User: The target is a Nudix hydrolase domain-containing protein from Streptomyces.

Target sequence: MESAVQAVVVYDGRLLLVREADGWGLPSGTGQPAETAEATAARVVYELTGYLADGSAALDGGPAVLCQLLSEDPSDGARLAPEDIRWTPNGETAGLALPEAVRDYLEGHTPV

Starting minibinder: MSLWERAEREARIIVAKVRKEYPGLSKDEQFEIAYEEFKRYMKQVGHLTDEQREELLKHIVKKIEKEEAQ

Here is the predicted structure of the unmutated complex.
Amino acid sequence: MESAVQAVVVYDGRLLLVREADGWGLPSGTGQPAETAEATAARVVYELTGYLADGSAALDGGPAVLCQLLSEDPSDGARLAPEDIRWTPNGETAGLALPEAVRDYLEGHTPV
Amino acid sequence: MSLWERAEREARIIVAKVRKEYPGLSKDEQFEIAYEEFKRYMKQVGHLTDEQREELLKHIVKKIEKEEAQ
């Protein structure tokens, strides 16, 4: 399966977003051999942003994986520059091309 | 208590133990000892790689030091 895993990291009512060539979106990446979707999500967040987050569960069996934030500050060596990493209030995500399962999750968990 | 709350609690116990048992070692040496013990515990926790687990322990140590400075 070559579909990308998308990491859903919500903290304090804000969603972690990254900016790549096509604009703002969820941190995403393809799983490595023998890597679970949860591990893929954790790795992608760490590699792109430097934040530590553990993947817990796929939303509705799709490519989006809920993650729990483990560090308040990013580690050094993130692939993306700070201006390409953003914590966006859950209510300010309407313009993003988010999966329906993610939108349902954000609606039900804003803020908790 | 979540799985990650328990992992942080265990990390704090390990760090305190190593500081007490090896007070003459440098912070880097103490960290290496703490990390080896933390790594054994962490094999049962989450989906992180060894690199990510080491970074988590570094984050927790920084958090402890910040608390001690207050």
């Amino acid at each position: 399966m070559e579909s990308a895993v998308q990491a859903v990291v919500v903290y304090d009512g804000r969603l972690l977003l990254v900016r790549e060539a096509d604009g703002w979106g969820l941190p995403s990446g393809t799983g490595q051999p023998a890597e679970t979707a949860e591990a893929t999500a954790a790795r992608v967040v760490y590699e792109l942003t430097g934040y530590l987050a553990d993947g817990s569960a796929a939303l509705d069996g799709g490519p989006a994986v809920l993650c729990q934030l483990l560090s308040e500050d990013p580690s050094d060596g993130a692939r993306l520059a700070p201006e390409d990493i953003r914590w966006t209030p859950n209510g300010e995500t309407a313009g993003l091309a988010l999966p329906e399962a993610v939108r349902d999750y954000l609606e039900g968990h804003t803020p908790v | 208590m979540s799985l990650w709350e328990r992992a942080e609690r265990e990390a704090r116990i390990i760090v305190a133990k190593v500081r007490k048992e090896y007070p003459g070692l440098s912070k880097d040496e103490q960290f290496e000892i703490a990390y080896e013990e933390f790594k054994r515990y962490m094999k049962q926790v989450g989906h992180l790689t060894d690199e990510q687990r080491e970074e988590l322990l570094k984050h927790i140590v920084k958090k402890i030091e910040k608390e001690e400075a207050q």

Every verdict here rests on computed structures and interface scores, with no measured affinities behind it. As a first step, what does L48R/L56K do to the binder?

Advisor: It is predicted to bind far worse. In the starting binder, loop residue L48 rests against target D54 and L70, and L56 in helix 3 against target L52 and L70. The variant cannot be placed reliably. Putting charges against target leucines is probably costly, though the two mutations cannot be judged separately here.

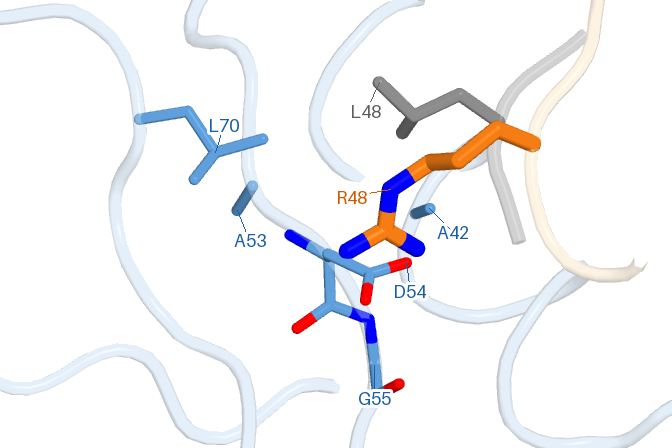
L48R with target A42, A53, D54, G55 and L70, showing the old side chain in gray, the new in orange and target residues in blue. These views use one predicted model apiece and draw its polar contacts as dashes; some don't hold up in repeat predictions, and the text doesn't count them.

User: What about W4K, in helix 1?

Advisor: It scores above the start and becomes the current lead. Tryptophan lies against target D54, Q68 and L70, whereas lysine runs along L69, L70 and E72 and forms a salt bridge with E72. That pairing plausibly drives the gain. Binder L3 also meets target L70, although binder E8 now sits near the like charge of E72 and binder H47 loses a side-chain hydrogen bond to target D54.

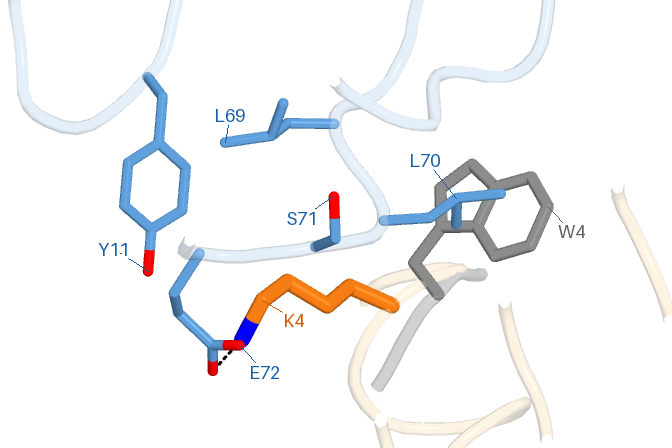
W4K beside target Y11, L69, L70, S71 and E72.

User: With K4 in place, how does E55K fare?

Advisor: Computed binding is essentially unchanged, so E55 stays. Either side chain reaches from helix 3 to target Y46 and L52, which suggests that length matters more here than charge.

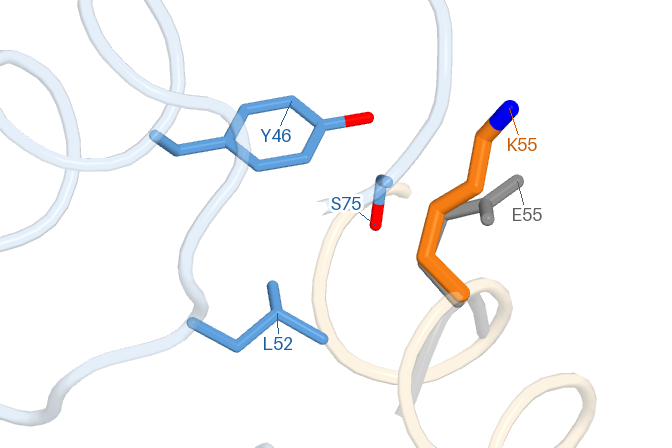
E55K with target Y46, L52 and S75.

User: And G46H/L56M?

Advisor: The pair is predicted to be severely damaging. In the current lead, loop residue G46 only grazes target D54, while binder L56 sits against target L52 and L70. No dependable binding arrangement emerges for the variant, and either mutation could be responsible.

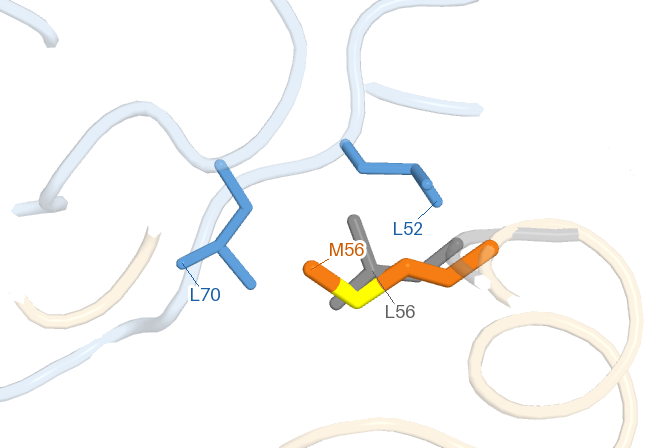
L56M with target L52 and L70.

User: What happens with K4I?

Advisor: Computed binding goes down sharply, and the binder's placement becomes uncertain. Isoleucine is branched and uncharged, so it cannot replace lysine's salt bridge to target E72, which may be part of the reason.

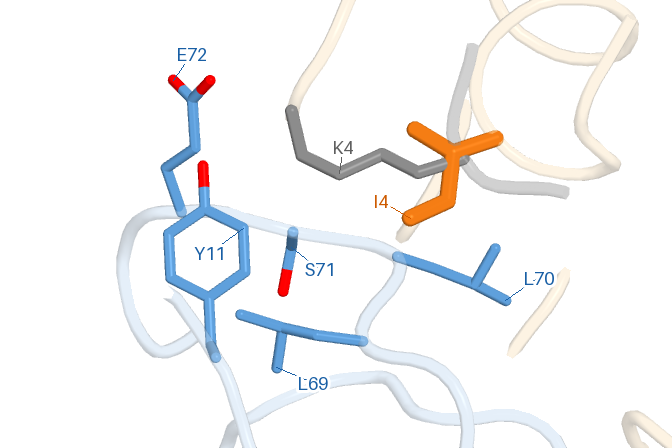
K4I near target L69, L70 and E72.

User: How about Q52F, in helix 3?

Advisor: It scores far below the current lead. Binder Q52 touches target Y46 and L52 and hydrogen bonds to the backbone of target A42. The variant has no trustworthy modelled complex. A rigid aromatic ring may fit poorly where a flexible chain lies.

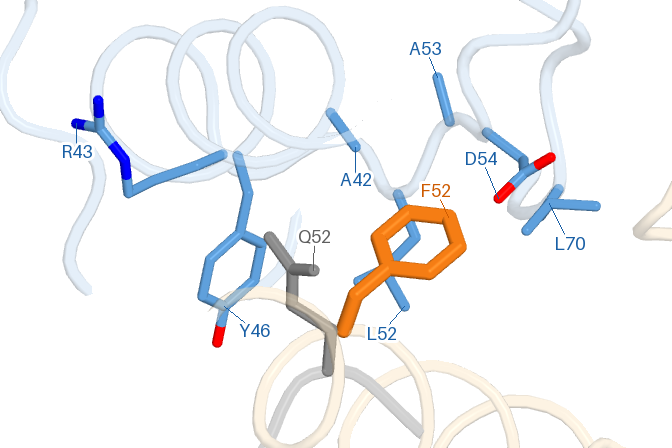
Q52F among target A42, R43, Y46 and L52.

User: What does H47K do in the loop?

Advisor: It makes a poorer predicted binder. Histidine leans on target E38 and hydrogen bonds to the backbone of target G55. Lysine keeps the bond from the binder backbone to target D54, but leaves E38 and bonds to the backbone of target S56 instead of G55. The ring's fit seems more useful than a positive charge, even beside acidic residues.

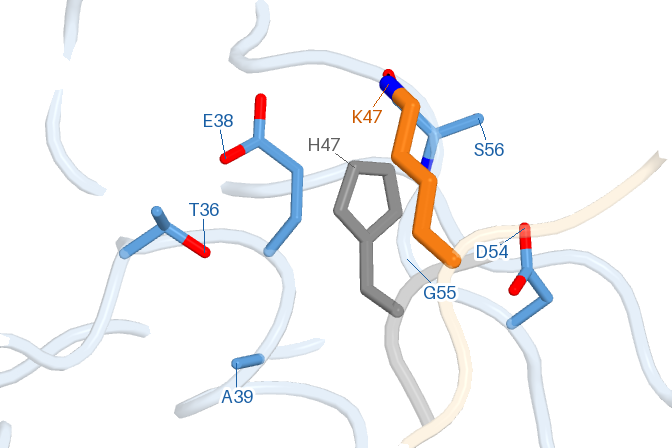
H47K with target E38, D54, G55 and S56.

User: And K4Y?

Advisor: It is predicted to bind far worse, with no clear position on the target. Tyrosine can donate a hydrogen bond, but lacks the charge and flexibility that appear to suit lysine to target L69, L70 and E72.

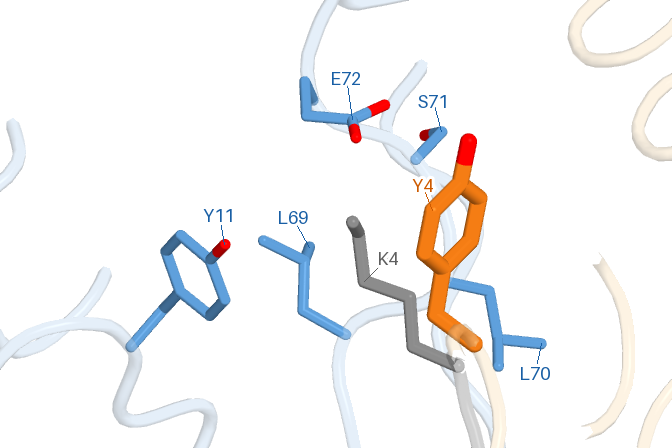
K4Y beside target L69, L70 and E72.

User: How does K4H compare with the current lead?

Advisor: It scores below it. Histidine touches target L70 and hydrogen bonds to its backbone and to target E72, but gives up the L69 contact and the salt bridge. Those hydrogen bonds apparently compensate only in part.

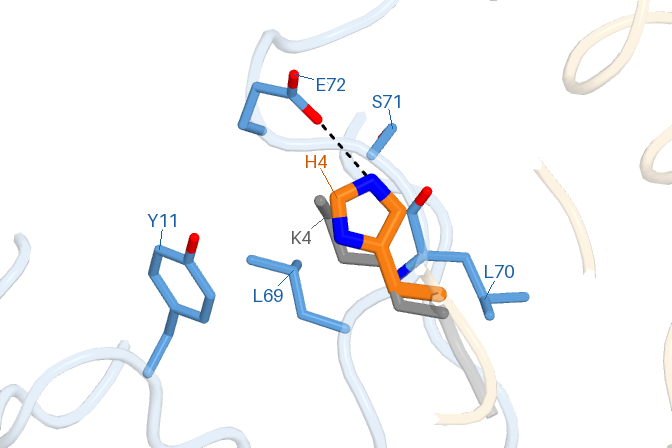
K4H with target L69, L70, S71 and E72.

User: What about L48R alone?

Advisor: Computed binding falls steeply. Binder L48 makes a hydrophobic contact with target L70, and the arginine variant cannot be positioned with confidence. This step shows that L48R needs no second mutation to do harm, probably because its bulky, charged group suits that surface poorly.

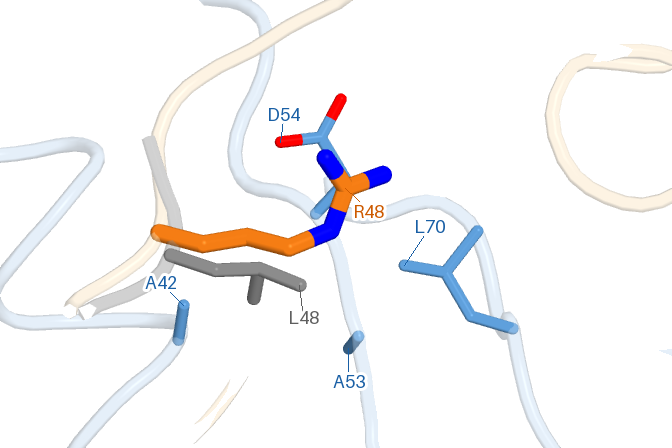
L48R near target A42, A53, D54 and L70.

User: What comes of H47K/K63N?

Advisor: The pair is predicted to bind worse. K47 retains its backbone hydrogen bond to target D54 but loses histidine's contacts with target E38 and G55. In helix 3, K63 lies against target E72 and forms a salt bridge, whereas N63 offers only a hydrogen bond. Since H47K is unfavorable alone, the cost of K63N is unclear.

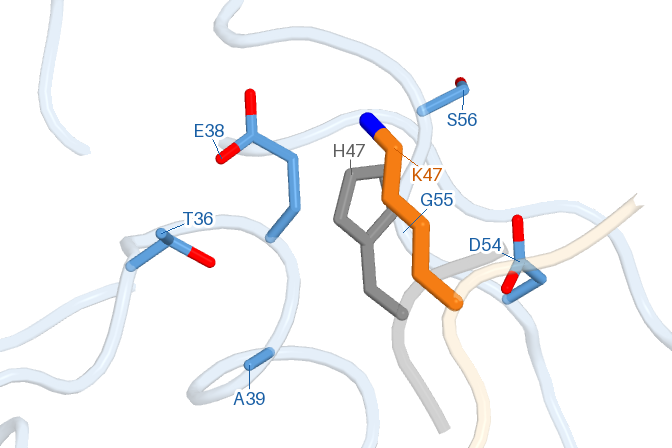
H47K among target E38, A39, D54 and G55.

User: And Q52E/E54R, both in helix 3?

Advisor: This step is predicted to be advantageous, and both mutations join K4 in the current lead. Binder E52 stays against target Y46 and L52, without glutamine's bond to the A42 backbone. Binder position 54 makes no lasting contact before or after. Nearby, binder E51 gains packing and a hydrogen bond with target Y46, while K4 loses its packing against target E72 but keeps the salt bridge. The E51 contacts may explain the gain, but neither mutation can be credited alone.

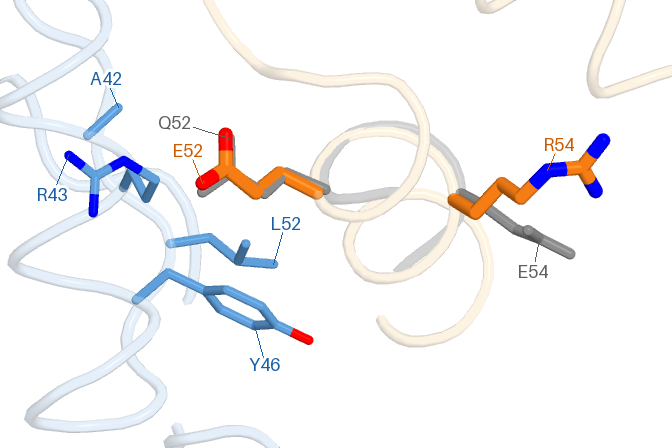
Q52E/E54R with target A42, R43, Y46 and L52.

User: From there, what does K4N/L56V do?

Advisor: It gives a much poorer predicted binder, without a reliable placement. Asparagine cannot reproduce K4's salt bridge to target E72, and valine has less reach than L56 toward target L52 and L70. Either loss could matter.

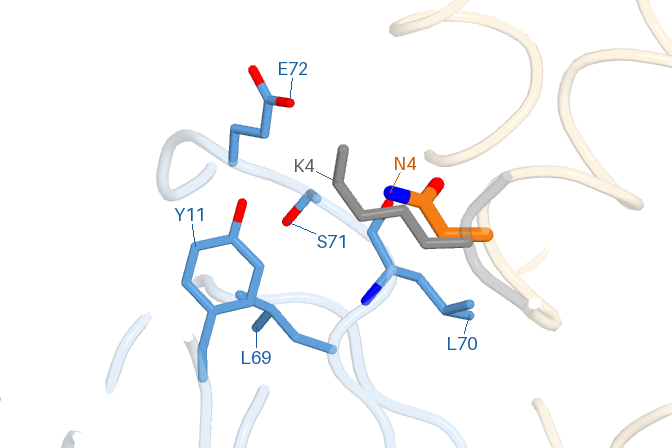
K4N beside target L69, L70, S71 and E72.

User: How does H47R fare?

Advisor: Computed binding goes down. Arginine preserves the contact with target E38 and the backbone-mediated bonds to target D54 and G55. It lacks the contact with target A39 and the side-chain bond to D54 that histidine makes in the current lead, again suggesting that the compact ring fits better.

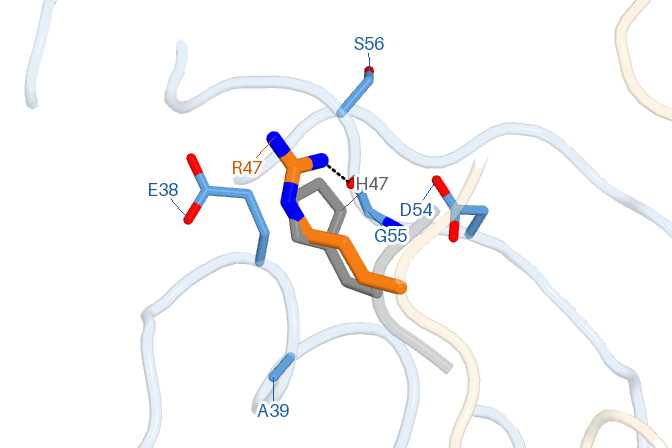
H47R with target E38, A39, D54 and G55.

User: What about E55T?

Advisor: It is predicted to be damaging. Threonine still touches target L52, but trades packing against target Y46 for a hydrogen bond. Further along the helix, binder H59 swaps its contacts with target S71 and E72 for a bond to S75, and binder K63 no longer packs against E72. A short, branched residue may seat helix 3 less well than glutamate or lysine.

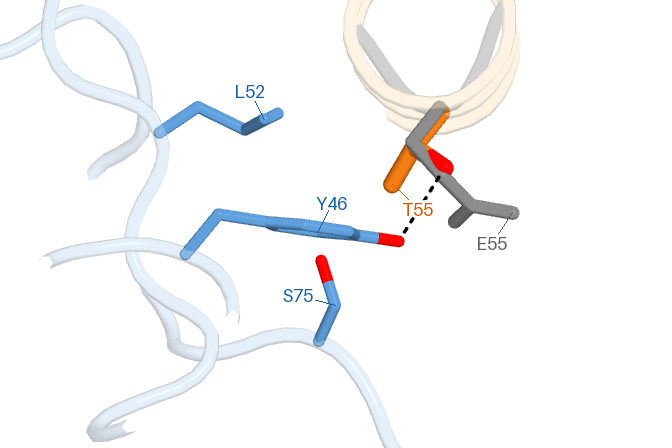
E55T near target Y46, L52 and S75.

User: And K4F?

Advisor: It scores far below the current lead. Lysine follows target L69, L70 and S71 and pairs with E72, while the phenylalanine variant finds no convincing placement. A nonpolar ring seems a poor partner for that acidic spot.

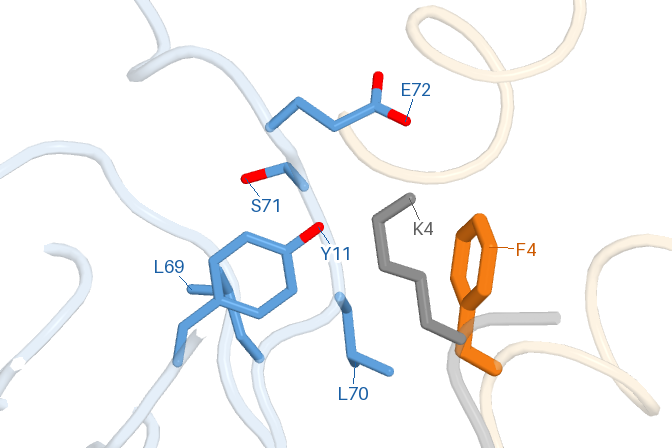
K4F with target Y11, L69, L70 and E72.

User: What is the result for K4L?

Advisor: It is predicted to bind worse. Leucine touches target Y11, L69, L70, S71 and E72 but forms no salt bridge. Binder L3 also loses target D54, and binder E51 loses target Y46. Packing alone seems unable to replace the charge, though the contacts do not explain why leucine costs less than isoleucine.

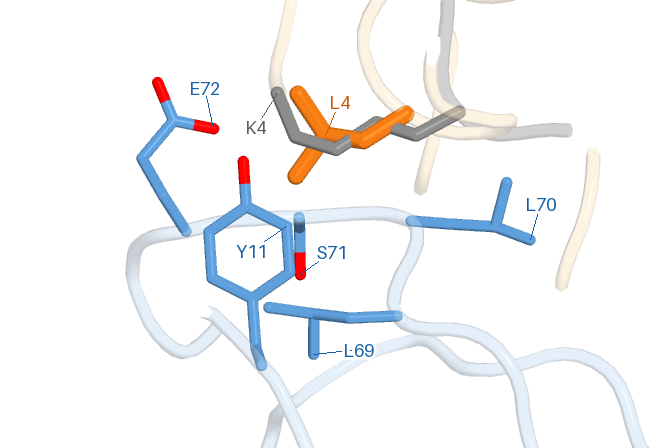
K4L among target Y11, L69, L70, S71 and E72.

User: What does G46T do in the loop?

Advisor: Computed binding goes up sharply, and T46 enters the current lead. Where glycine hardly reaches target D54, threonine settles against it, and binder K4 regains its packing against target E72. A small side chain plausibly fills unused space and may also steady the loop.

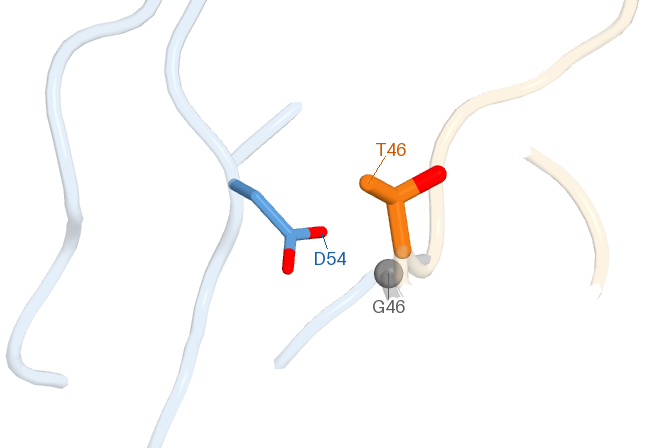
G46T beside target D54.

User: And E8D/E52M?

Advisor: The pair is predicted to be tolerated, scoring about level, and is not carried forward. In helix 1, D8 makes no persistent contact, removing E8's close approach to the like-charged target E72. Binder M52 keeps target Y46 and L52 and adds A42 and R43, while binder H59 moves its hydrogen bond from target E72 to S75. These effects may be small or may cancel.

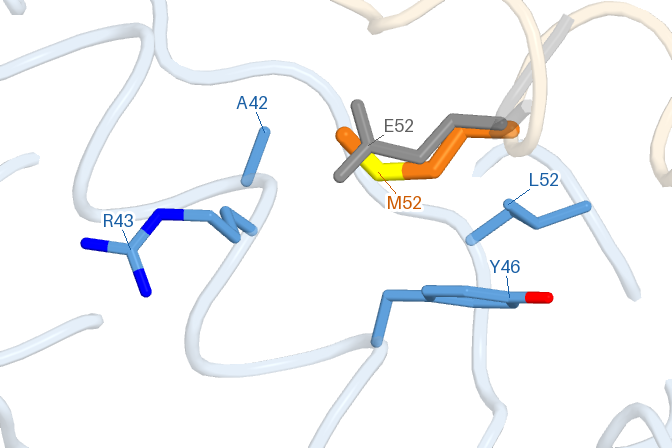
E52M with target A42, R43, Y46 and L52.

User: Which design ranks highest overall?

Advisor: The one carrying W4K/G46T/Q52E/E54R. It is predicted to bind far better than the start, with a confidently modelled interface.

Its sequence: MSLKERAEREARIIVAKVRKEYPGLSKDEQFEIAYEEFKRYMKQVTHLTDEERRELLKHIVKKIEKEEAQ

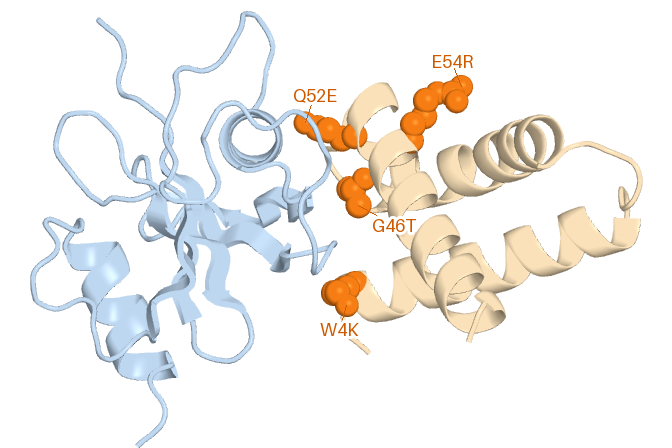
The whole complex, with the target in pale blue, the binder in pale orange and the W4K/G46T/Q52E/E54R side chains as orange spheres.

User: What does this target want from a binder?

Advisor: The predictions favor a hydrophobic center with polar contacts around it. Binder L3, L48 and L56 cover target L70, and L56 also meets target L52. Beside them, target E72 takes salt bridges from binder K4 and K63 and a hydrogen bond from H59. Lysine outranks every alternative tried at position 4.

In the binder loop, they favor a small threonine at 46 against target D54, and histidine at 47 against target E38, A39, D54 and G55. In helix 3, binder E51 bonds to target Y46, while long, flexible side chains at 52 and 55 lie across target Y46 and L52, with the sign of the charge at 55 mattering little.

They disfavor aromatic or aliphatic replacements for K4, lysine or arginine at 47, arginine at 48, phenylalanine at 52 and threonine at 55. Keeping L56 is prudent, since every variant that changes it scores far lower, although each also carries another mutation.